Biochemist: The target is the YjbR protein from Allokutzneria: MPLSSAVRQRCRAFLPPNEALHYLFPAMASADRYGGSFGVIVAVTERKVVVLACSPFSHDRPESVWAEHPRATELGPVETGAGPTITLGDLVMEFDDEYVAVVCAADAELSGDYAMPPDPLPDL

The starting design is a 73-residue minibinder: MIIETRVTLYDEDGRVLYVAVWRVRETPRFPLRLAEQAARYWVEQRFGDDGEARARRLGIRAFEIEARRVPER

In silico complex, binder last:
């Protein structure tokens, strides 16, 4: 299911003002040094890829910026074994099948192909 | 091949309120079905469960998404 407008607004609080937010998707992330998994929301803006760490009590509530990467950072390839995953920095992230299209669209924008605009309507 | 995606938004009388068309080069990483799903994701994100109020305010009652392959020109 798409992230709600309330979740989107909570994410915007961690992003530079007036910077366009092109793609947004939730995932479960893990890293060797963490010893477990935690909820994240990945925000792809016009300038950055931002990994937001979520509350352990609510995976739709970002609490901090875990990492930032340049926009030129490729998200994929998507590995499809036991479910769709990507590796971004030191995080392995697993997300629902419905977000594969979002991840691939973000990368298509980088690889010199035209990508669909992140929002078909102006934000009102 | 080029993927042409069309999104059409309708009011309660079936009148067209908005049409958007996007084109992107089809690749093994971004085939037709993913392009259609990406378009659906963005429409549903804006008019999904809490977007129903936004859809009412804008007069949107239905949408149609069509993705098809077209020749490069």
């Amino acid at each position: 299911m798409p992230l709600s407008s309330a979740v989107r607004q909570r994410c915007r609080a961690f992003l530079p003002p007036n910077e366009a937010l092109h793609y947004l998707f939730p995932a479960m992330a893990s890293a060797d040094r963490y010893g477990g998994s935690f909820g994240v929301i990945v925000a792809v803006t016009e300038r950055k890829v931002v990994v937001l760490a979520c509350s352990p009590f609510s995976h739709d509530r970002p609490e901090s910026v875990w990492a930032e990467h340049p926009r030129a950072t490729e998200l994929g390839p998507v590995e499809t074994g036991a479910g769709p995953t990507i590796t971004l920095g030191d995080l392995v992230m697993e997300f629902d099948d419905e977000y594969v299209a979002v991840v691939c669209a973000a990368d298509a924008e980088l690889s010199g192909d035209y990508a669909m605009p992140p929002d078909p309507l102006p934000d009102l | 091949m080029i993927i042409e995606t069309r999104v059409t938004l309708y009011d309660e009388d079936g009148r067209v309120l908005y049409v958007a068309v996007w084109r992107v080069r089809e690749t093994p990483r971004f085939p037709l079905r993913l392009a259609e799903q990406a378009a659906r994701y963005w429409v549903e994100q804006r008019f999904g469960d809490d977007g129903e109020a936004r859809a009412r305010r804008l007069g949107i009652r239905a949408f149609e998404i069509e993705a098809r392959r077209v020749p490069e020109r």

What is the site like?

Structural biologist: The target offers a largely nonpolar helical face around A101, C104 and A105, its N-terminus around P2, and a proline-rich, acidic tail from D113 to L124. Every structure and binding change here is a computational prediction, not an observation. Each candidate is compared with the reference, the best design so far.

Biochemist: Take W to L at position 22, V to I at 24, P to D at 31 and E to Y at 44. Binder W22 contacts target P117, V24 meets Y114, and E44 meets P2; P31 has no steady partner.

Structural biologist: This candidate underperforms in silico, and its placement is uncertain. Leucine may lack the flat face that suits a proline ring, though simultaneous substitutions obscure the cause.

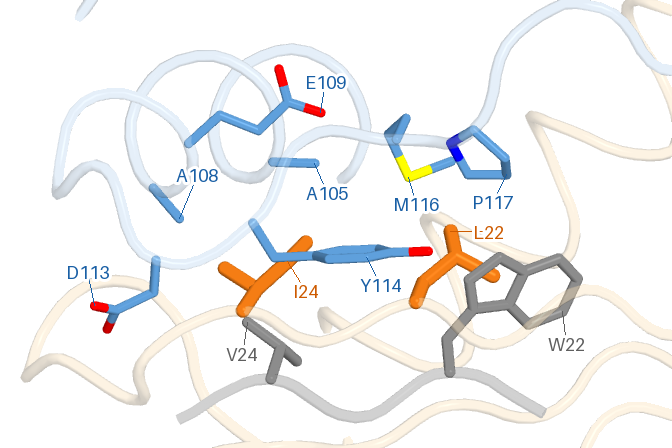
V to I at 24 and W to L at 22 near target Y114 and P117, with old side chains gray, new ones orange and target residues blue. Each close-up shows one of several predicted models, with close polar atoms joined by dashes; a bond that most other predictions lack is treated as absent in the text.

Biochemist: What about L to F at position 9, R to K at 29, A to L at 39 and V to R at 43? Binder L9 touches target L121, R29 forms a salt bridge with E74, and the others contribute little.

Structural biologist: Predicted affinity falls sharply, with no dependable binding geometry. Lysine keeps the charge but may not match arginine's reach and hydrogen bonding.

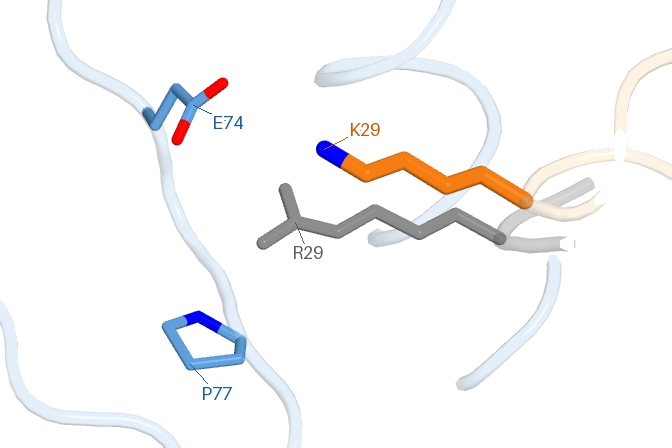
R to K at 29 near target E74 and P77.

Biochemist: And Y to F at position 18, R to K at 23, R to I at 46 and L to F at 58? Binder Y18 hydrogen-bonds to target P120's backbone, R46 pairs with D119, and L58 touches L124; R23 lacks a steady partner.

Structural biologist: The predicted effect is negative, and the arrangement is unresolved. Losing the tyrosine hydroxyl and the charge at 46 could loosen the hold on the target's tail.

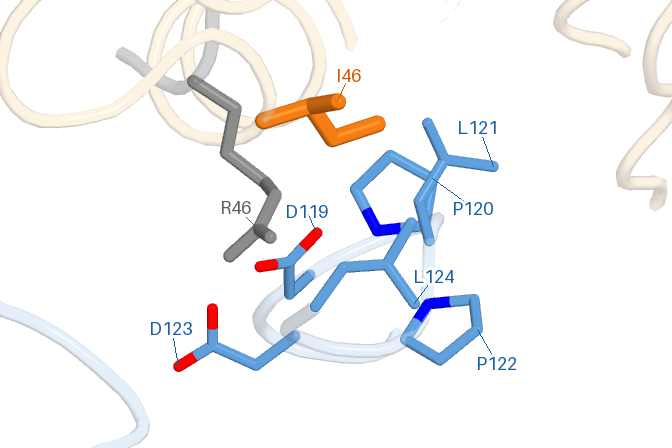
R to I at 46, overlaid on the reference pose, near target D119.

Biochemist: Consider R to Y at position 29, F to Y at 30, W to L at 42 and D to L at 50. Binder R29 pairs with target E74, F30 covers C104, A105 and A108, W42 meets M116, and D50 grazes S5.

Structural biologist: It underperforms in silico, without a reliable docking. Plausible costs include a missing salt bridge, a hydroxyl facing nonpolar surface and less bulk against M116.

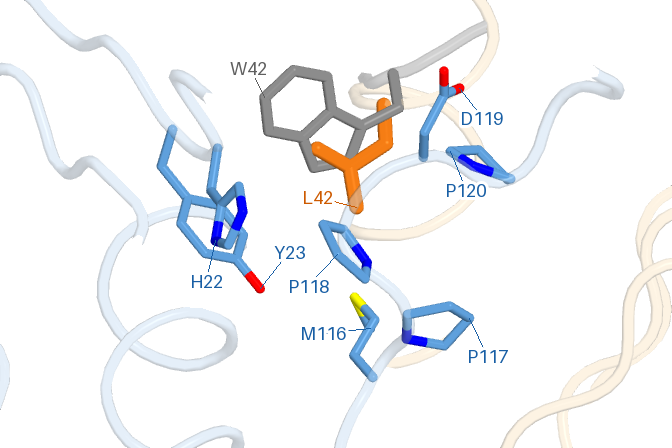
W to L at 42 near target M116 and P117.

Biochemist: Suppose F to W at position 30, Q to M at 37, R to Q at 46 and D to S at 50. Binder F30 rests on the target helix and R46 bridges to D119, while Q37 and D50 only brush the target.

Structural biologist: A large drop in predicted affinity follows, and no clear complex emerges. Tryptophan may be too bulky there, and glutamine cannot complement D119's charge.

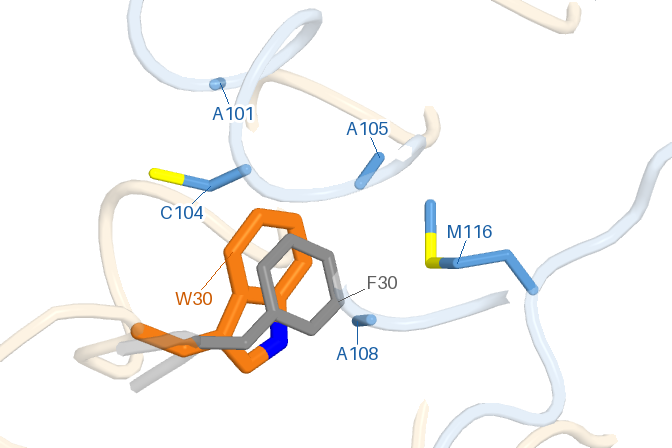
F to W at 30 near target C104, A105 and A108.

Biochemist: How about Y to D at position 18, V to G at 24, F to A at 30 and F to E at 47? The originals touch the target's P120, Y114, helical face and L121, respectively.

Structural biologist: The predicted effect is strongly negative, with the placement in doubt. These substitutions strip away nonpolar surface and probably put carboxylates near an already acidic tail.

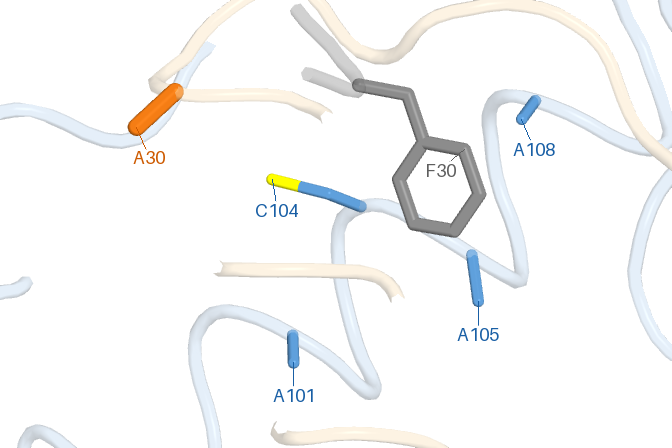
F to A at 30, overlaid on the reference pose, near target C104 and A105.

Biochemist: Now W to F at position 22, V to T at 24, A to F at 38 and D to E at 49. Binder W22 contacts target P117, V24 meets Y114, A38 meets A101, and D49 grazes S4.

Structural biologist: This one outperforms in silico and becomes the reference, carrying all four substitutions forward. Binder F38 reaches target Y23, A101, V102, A105, Y114 and M116, apparently filling space that alanine leaves empty between helix and tail. F22 adds Y114, T24 retains it, and E49 skims M1. F38 is the likeliest contributor, but it is not tested alone.

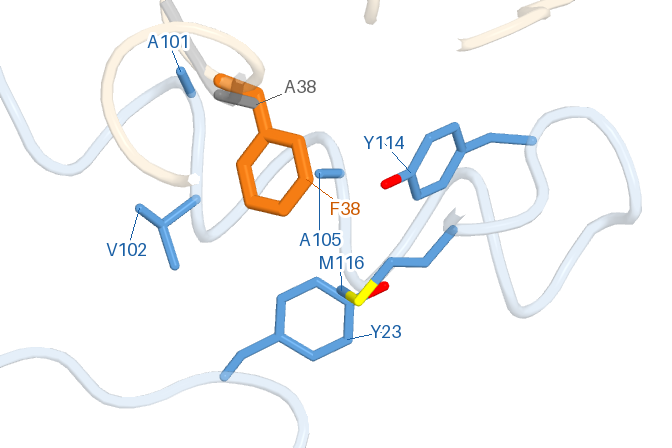
A to F at 38 among target Y23, A101, V102, A105, Y114 and M116.

Biochemist: What of T to M at position 27, L to V at 34, R to K at 54 and L to F at 58? Binder T27 brushes target D113, L34 covers V100, A101 and C104, R54 pairs with D119, and L58 touches L121.

Structural biologist: Predicted affinity falls steeply, and the binder has no trustworthy position. Valine may be too short for the target helix, and lysine may hold the tail less well.

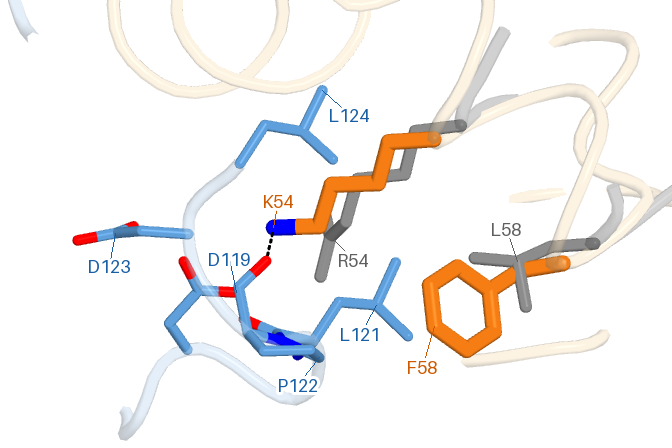
R to K at 54 and L to F at 58 near target D119 and L121.

Biochemist: Take T to K at position 24, R to K at 29, F to L at 38 and D to S at 50. Binder T24 meets target Y114, R29 pairs with E74, F38 sits between helix and tail, and D50 hydrogen-bonds to S5.

Structural biologist: The candidate underperforms badly in silico, leaving its contacts uncertain. Leucine perhaps cannot span the space that phenylalanine occupies.

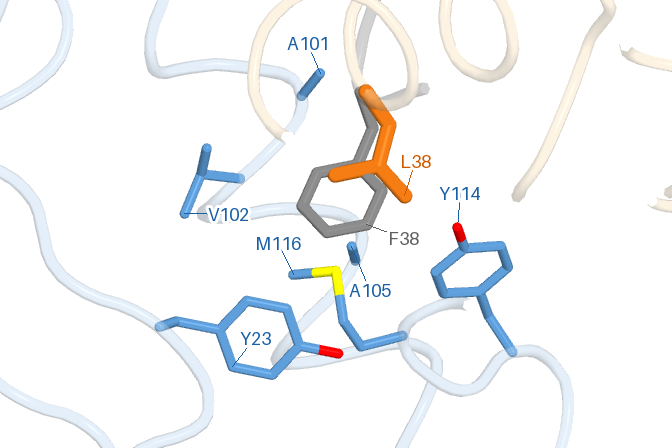
F to L at 38 near target Y23, V102 and M116.

Biochemist: And Y to F at position 41, E to Q at 44, Q to E at 45 and D to N at 50? Binder Y41 contacts target P2, Y99 and V102 and hydrogen-bonds to L24's backbone. E44 and Q45 touch P2, and D50 bonds to S5.

Structural biologist: Predicted affinity rises substantially, so all four pass into the new reference. Binder E45 gains a salt bridge with target R8 and touches L124, while N50 hydrogen-bonds to P2's backbone. Q44 stays against P2, and F41 keeps its nonpolar contacts without the hydrogen bond. Moving negative charge to where R8 can meet it may help, though credit belongs to the set.

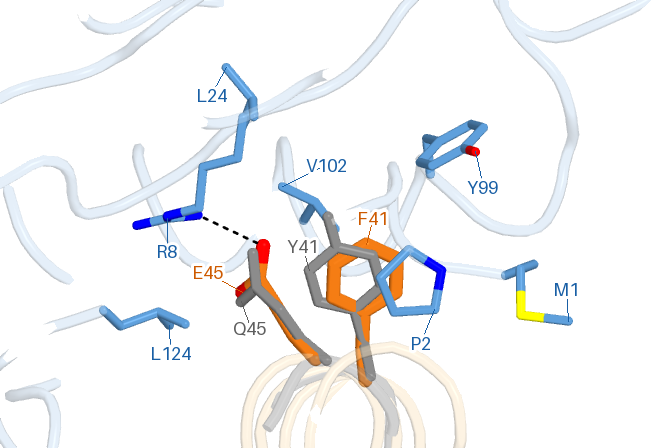
Y to F at 41 and Q to E at 45 near target P2, R8 and Y99.

Biochemist: Consider P to D at position 28, F to Y at 41, N to D at 50 and L to R at 58. Binder P28 has no steady partner, F41 and N50 engage target P2, and L58 touches P120 and L121.

Structural biologist: The predicted effect is markedly negative. Binder Y41 regains its bond to target L24, D50 switches to S5, and R58 pairs with D123. However, binder R54 loses D119 and L121, so the new polar contacts may come at the expense of existing ones.

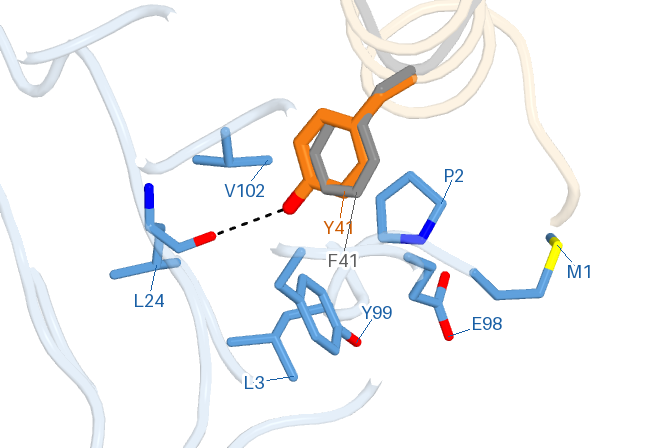
F to Y at 41 near target P2, L24 and Y99.

Biochemist: Suppose Q to R at position 37, F to N at 38, F to W at 41 and E to Y at 45. Binder Q37 grazes target A101, both phenylalanines contact V102 and its surroundings, and E45 pairs with R8.

Structural biologist: Predicted affinity falls a long way, with no convincing arrangement. Asparagine likely suits the nonpolar hollow poorly, tryptophan may crowd its site, and tyrosine lacks the charge for R8.

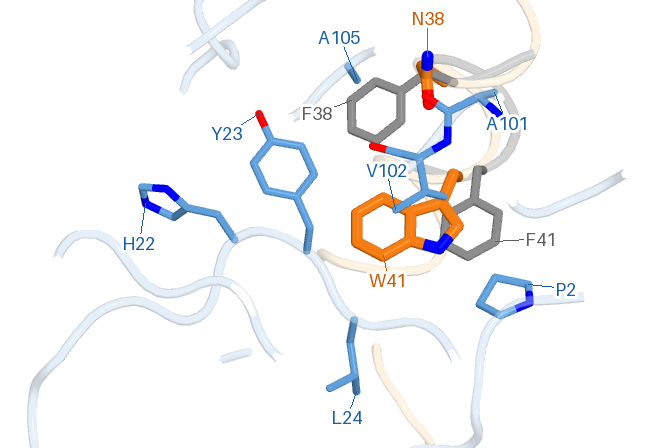
F to N at 38 and F to W at 41, overlaid on the reference pose, near target Y23 and V102.

Biochemist: What about F to Q at position 22, F to L at 30, L to D at 34 and R to I at 54? Binder F22 meets target Y114 and P117, F30 and L34 cover the helix, and R54 bridges D119 and D123.

Structural biologist: It underperforms heavily in silico, and the docking is unreliable. Burying aspartate against a nonpolar helix is probably costly, as is losing the charge at 54.

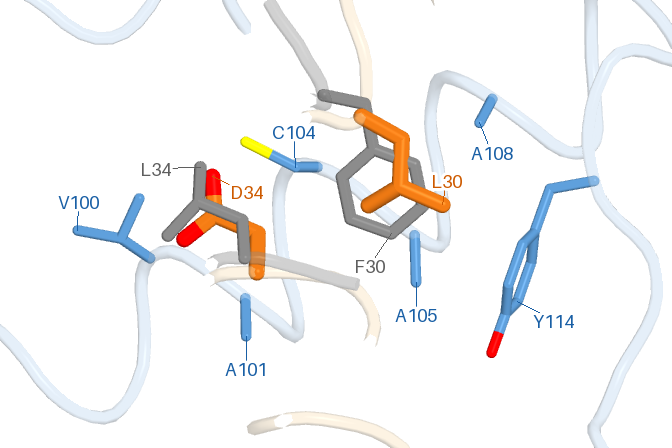
F to L at 30 and L to D at 34 near target V100, A101 and C104.

Biochemist: Now R to H at position 29, L to N at 34, R to Q at 54 and L to K at 58. Both arginines pair with target carboxylates, L34 lies on the helix, and L58 meets P120 and L121.

Structural biologist: The predicted effect is strongly negative, and the binder shifts. Its H29 loses target E74, N34 retains only A101, and Q54 only L124. K58 pairs with D123, which seemingly cannot offset those losses.

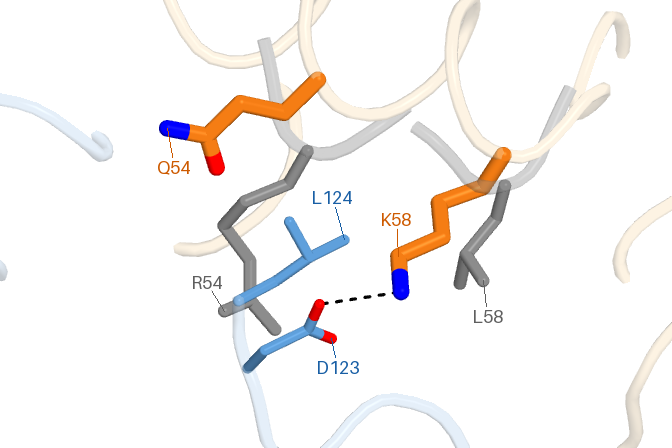
R to Q at 54 and L to K at 58 near target D123 and L124, with the old binder overlaid on the new pose.

Biochemist: And T to V at position 24, Q to E at 37, E to Q at 45 and N to D at 50? Binder T24 and Q37 touch the target lightly, E45 pairs with R8, and N50 bonds to P2's backbone.

Structural biologist: Predicted affinity falls considerably. Binder V24 contacts target Y114 and E37 still skims A101, but Q45 loses R8 and D50 trades P2 for S5. This suggests that which position carries the acid matters: aspartate cannot donate a hydrogen bond as asparagine can.

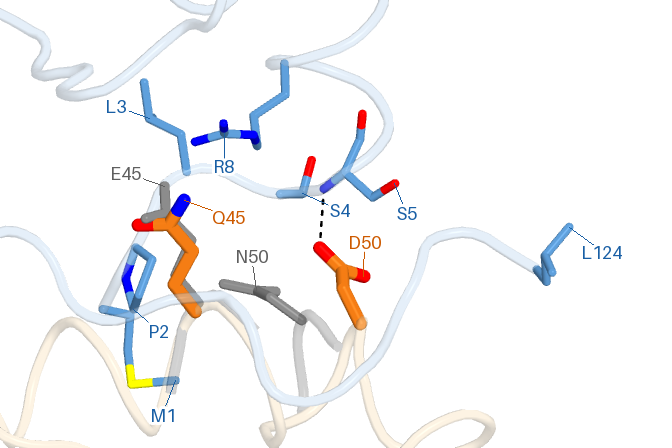
N to D at 50 and E to Q at 45 near target P2, S5 and R8.

Biochemist: Take F to M at position 22, F to L at 47, R to K at 54 and R to K at 57. Binder F22 meets target Y114 and P117, F47 meets P120, and both arginines engage L121 and the tail's aspartates.

Structural biologist: This candidate underperforms in silico by a wide margin. Binder M22 loses target Y114, L47 only brushes L121, and both lysines touch L124 without forming salt bridges. Charge alone seems insufficient; arginine's broad guanidinium group may matter.

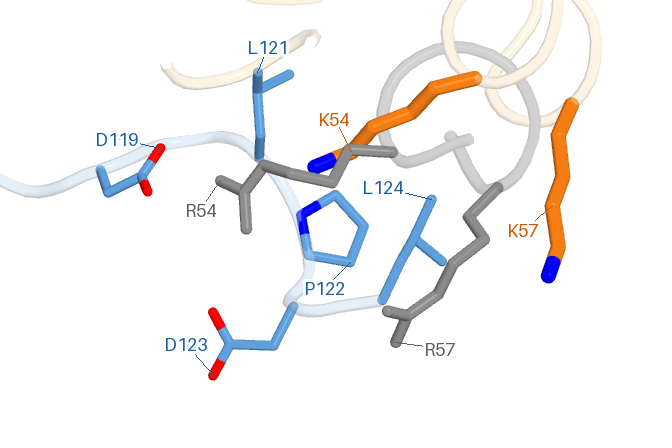
R to K at 54 and 57 near target D119, D123 and L124.

Biochemist: How about Y to L at position 18, F to M at 22, E to V at 45 and R to M at 46? Binder Y18 bonds to target P118's backbone, F22 meets Y114 and P117, E45 pairs with R8, and R46 with D119.

Structural biologist: There is a large fall in predicted affinity. The replacements still touch the target, but the hydrogen bond, both salt bridges and the Y114 contact disappear. Nonpolar contact alone apparently cannot replace them.

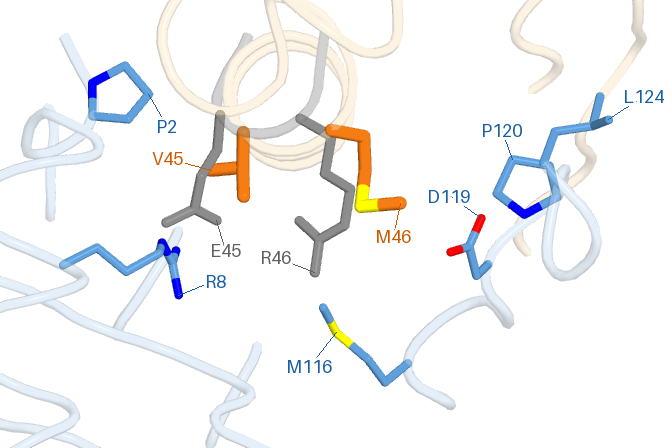
R to M at 46 and E to V at 45 near target R8 and D119.

Biochemist: Which design comes out best?

Structural biologist: The one combining F22, T24, F38 and E49 with F41, Q44, E45 and N50. It far outperforms the start in silico, with a confidently predicted interface. Its sequence is: MIIETRVTLYDEDGRVLYVAVFRTRETPRFPLRLAEQFARFWVQERFGENGEARARRLGIRAFEIEARRVPER

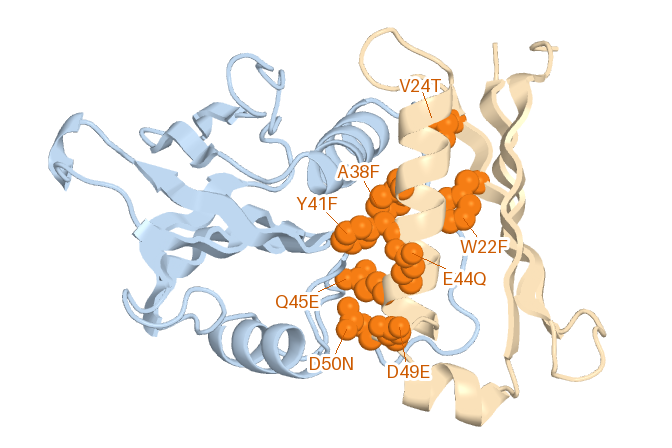
The final complex, with the target pale blue, the binder pale orange and side chains differing from the start as orange spheres.

Biochemist: So what does this target want from a binder?

Structural biologist: The predictions favor a nonpolar center: binder F30 and L34 on the target helix, F38 between helix and tail, and F41 against P2, Y99 and V102. Along the target's tail, they favor binder aromatics at 18, 22, 42 and 47, leucine at 58, and arginines at 46, 54 and 57 facing D119 and D123. At the edges, they favor binder R29 for target E74, E45 for R8, and N50 for P2's backbone.

They disfavor shrinking the central side chains or making them polar, tryptophan at 30 or 41, and replacing the salt-bridging arginines, even with lysine. Because the substitutions come in groups, each individual preference remains an inference.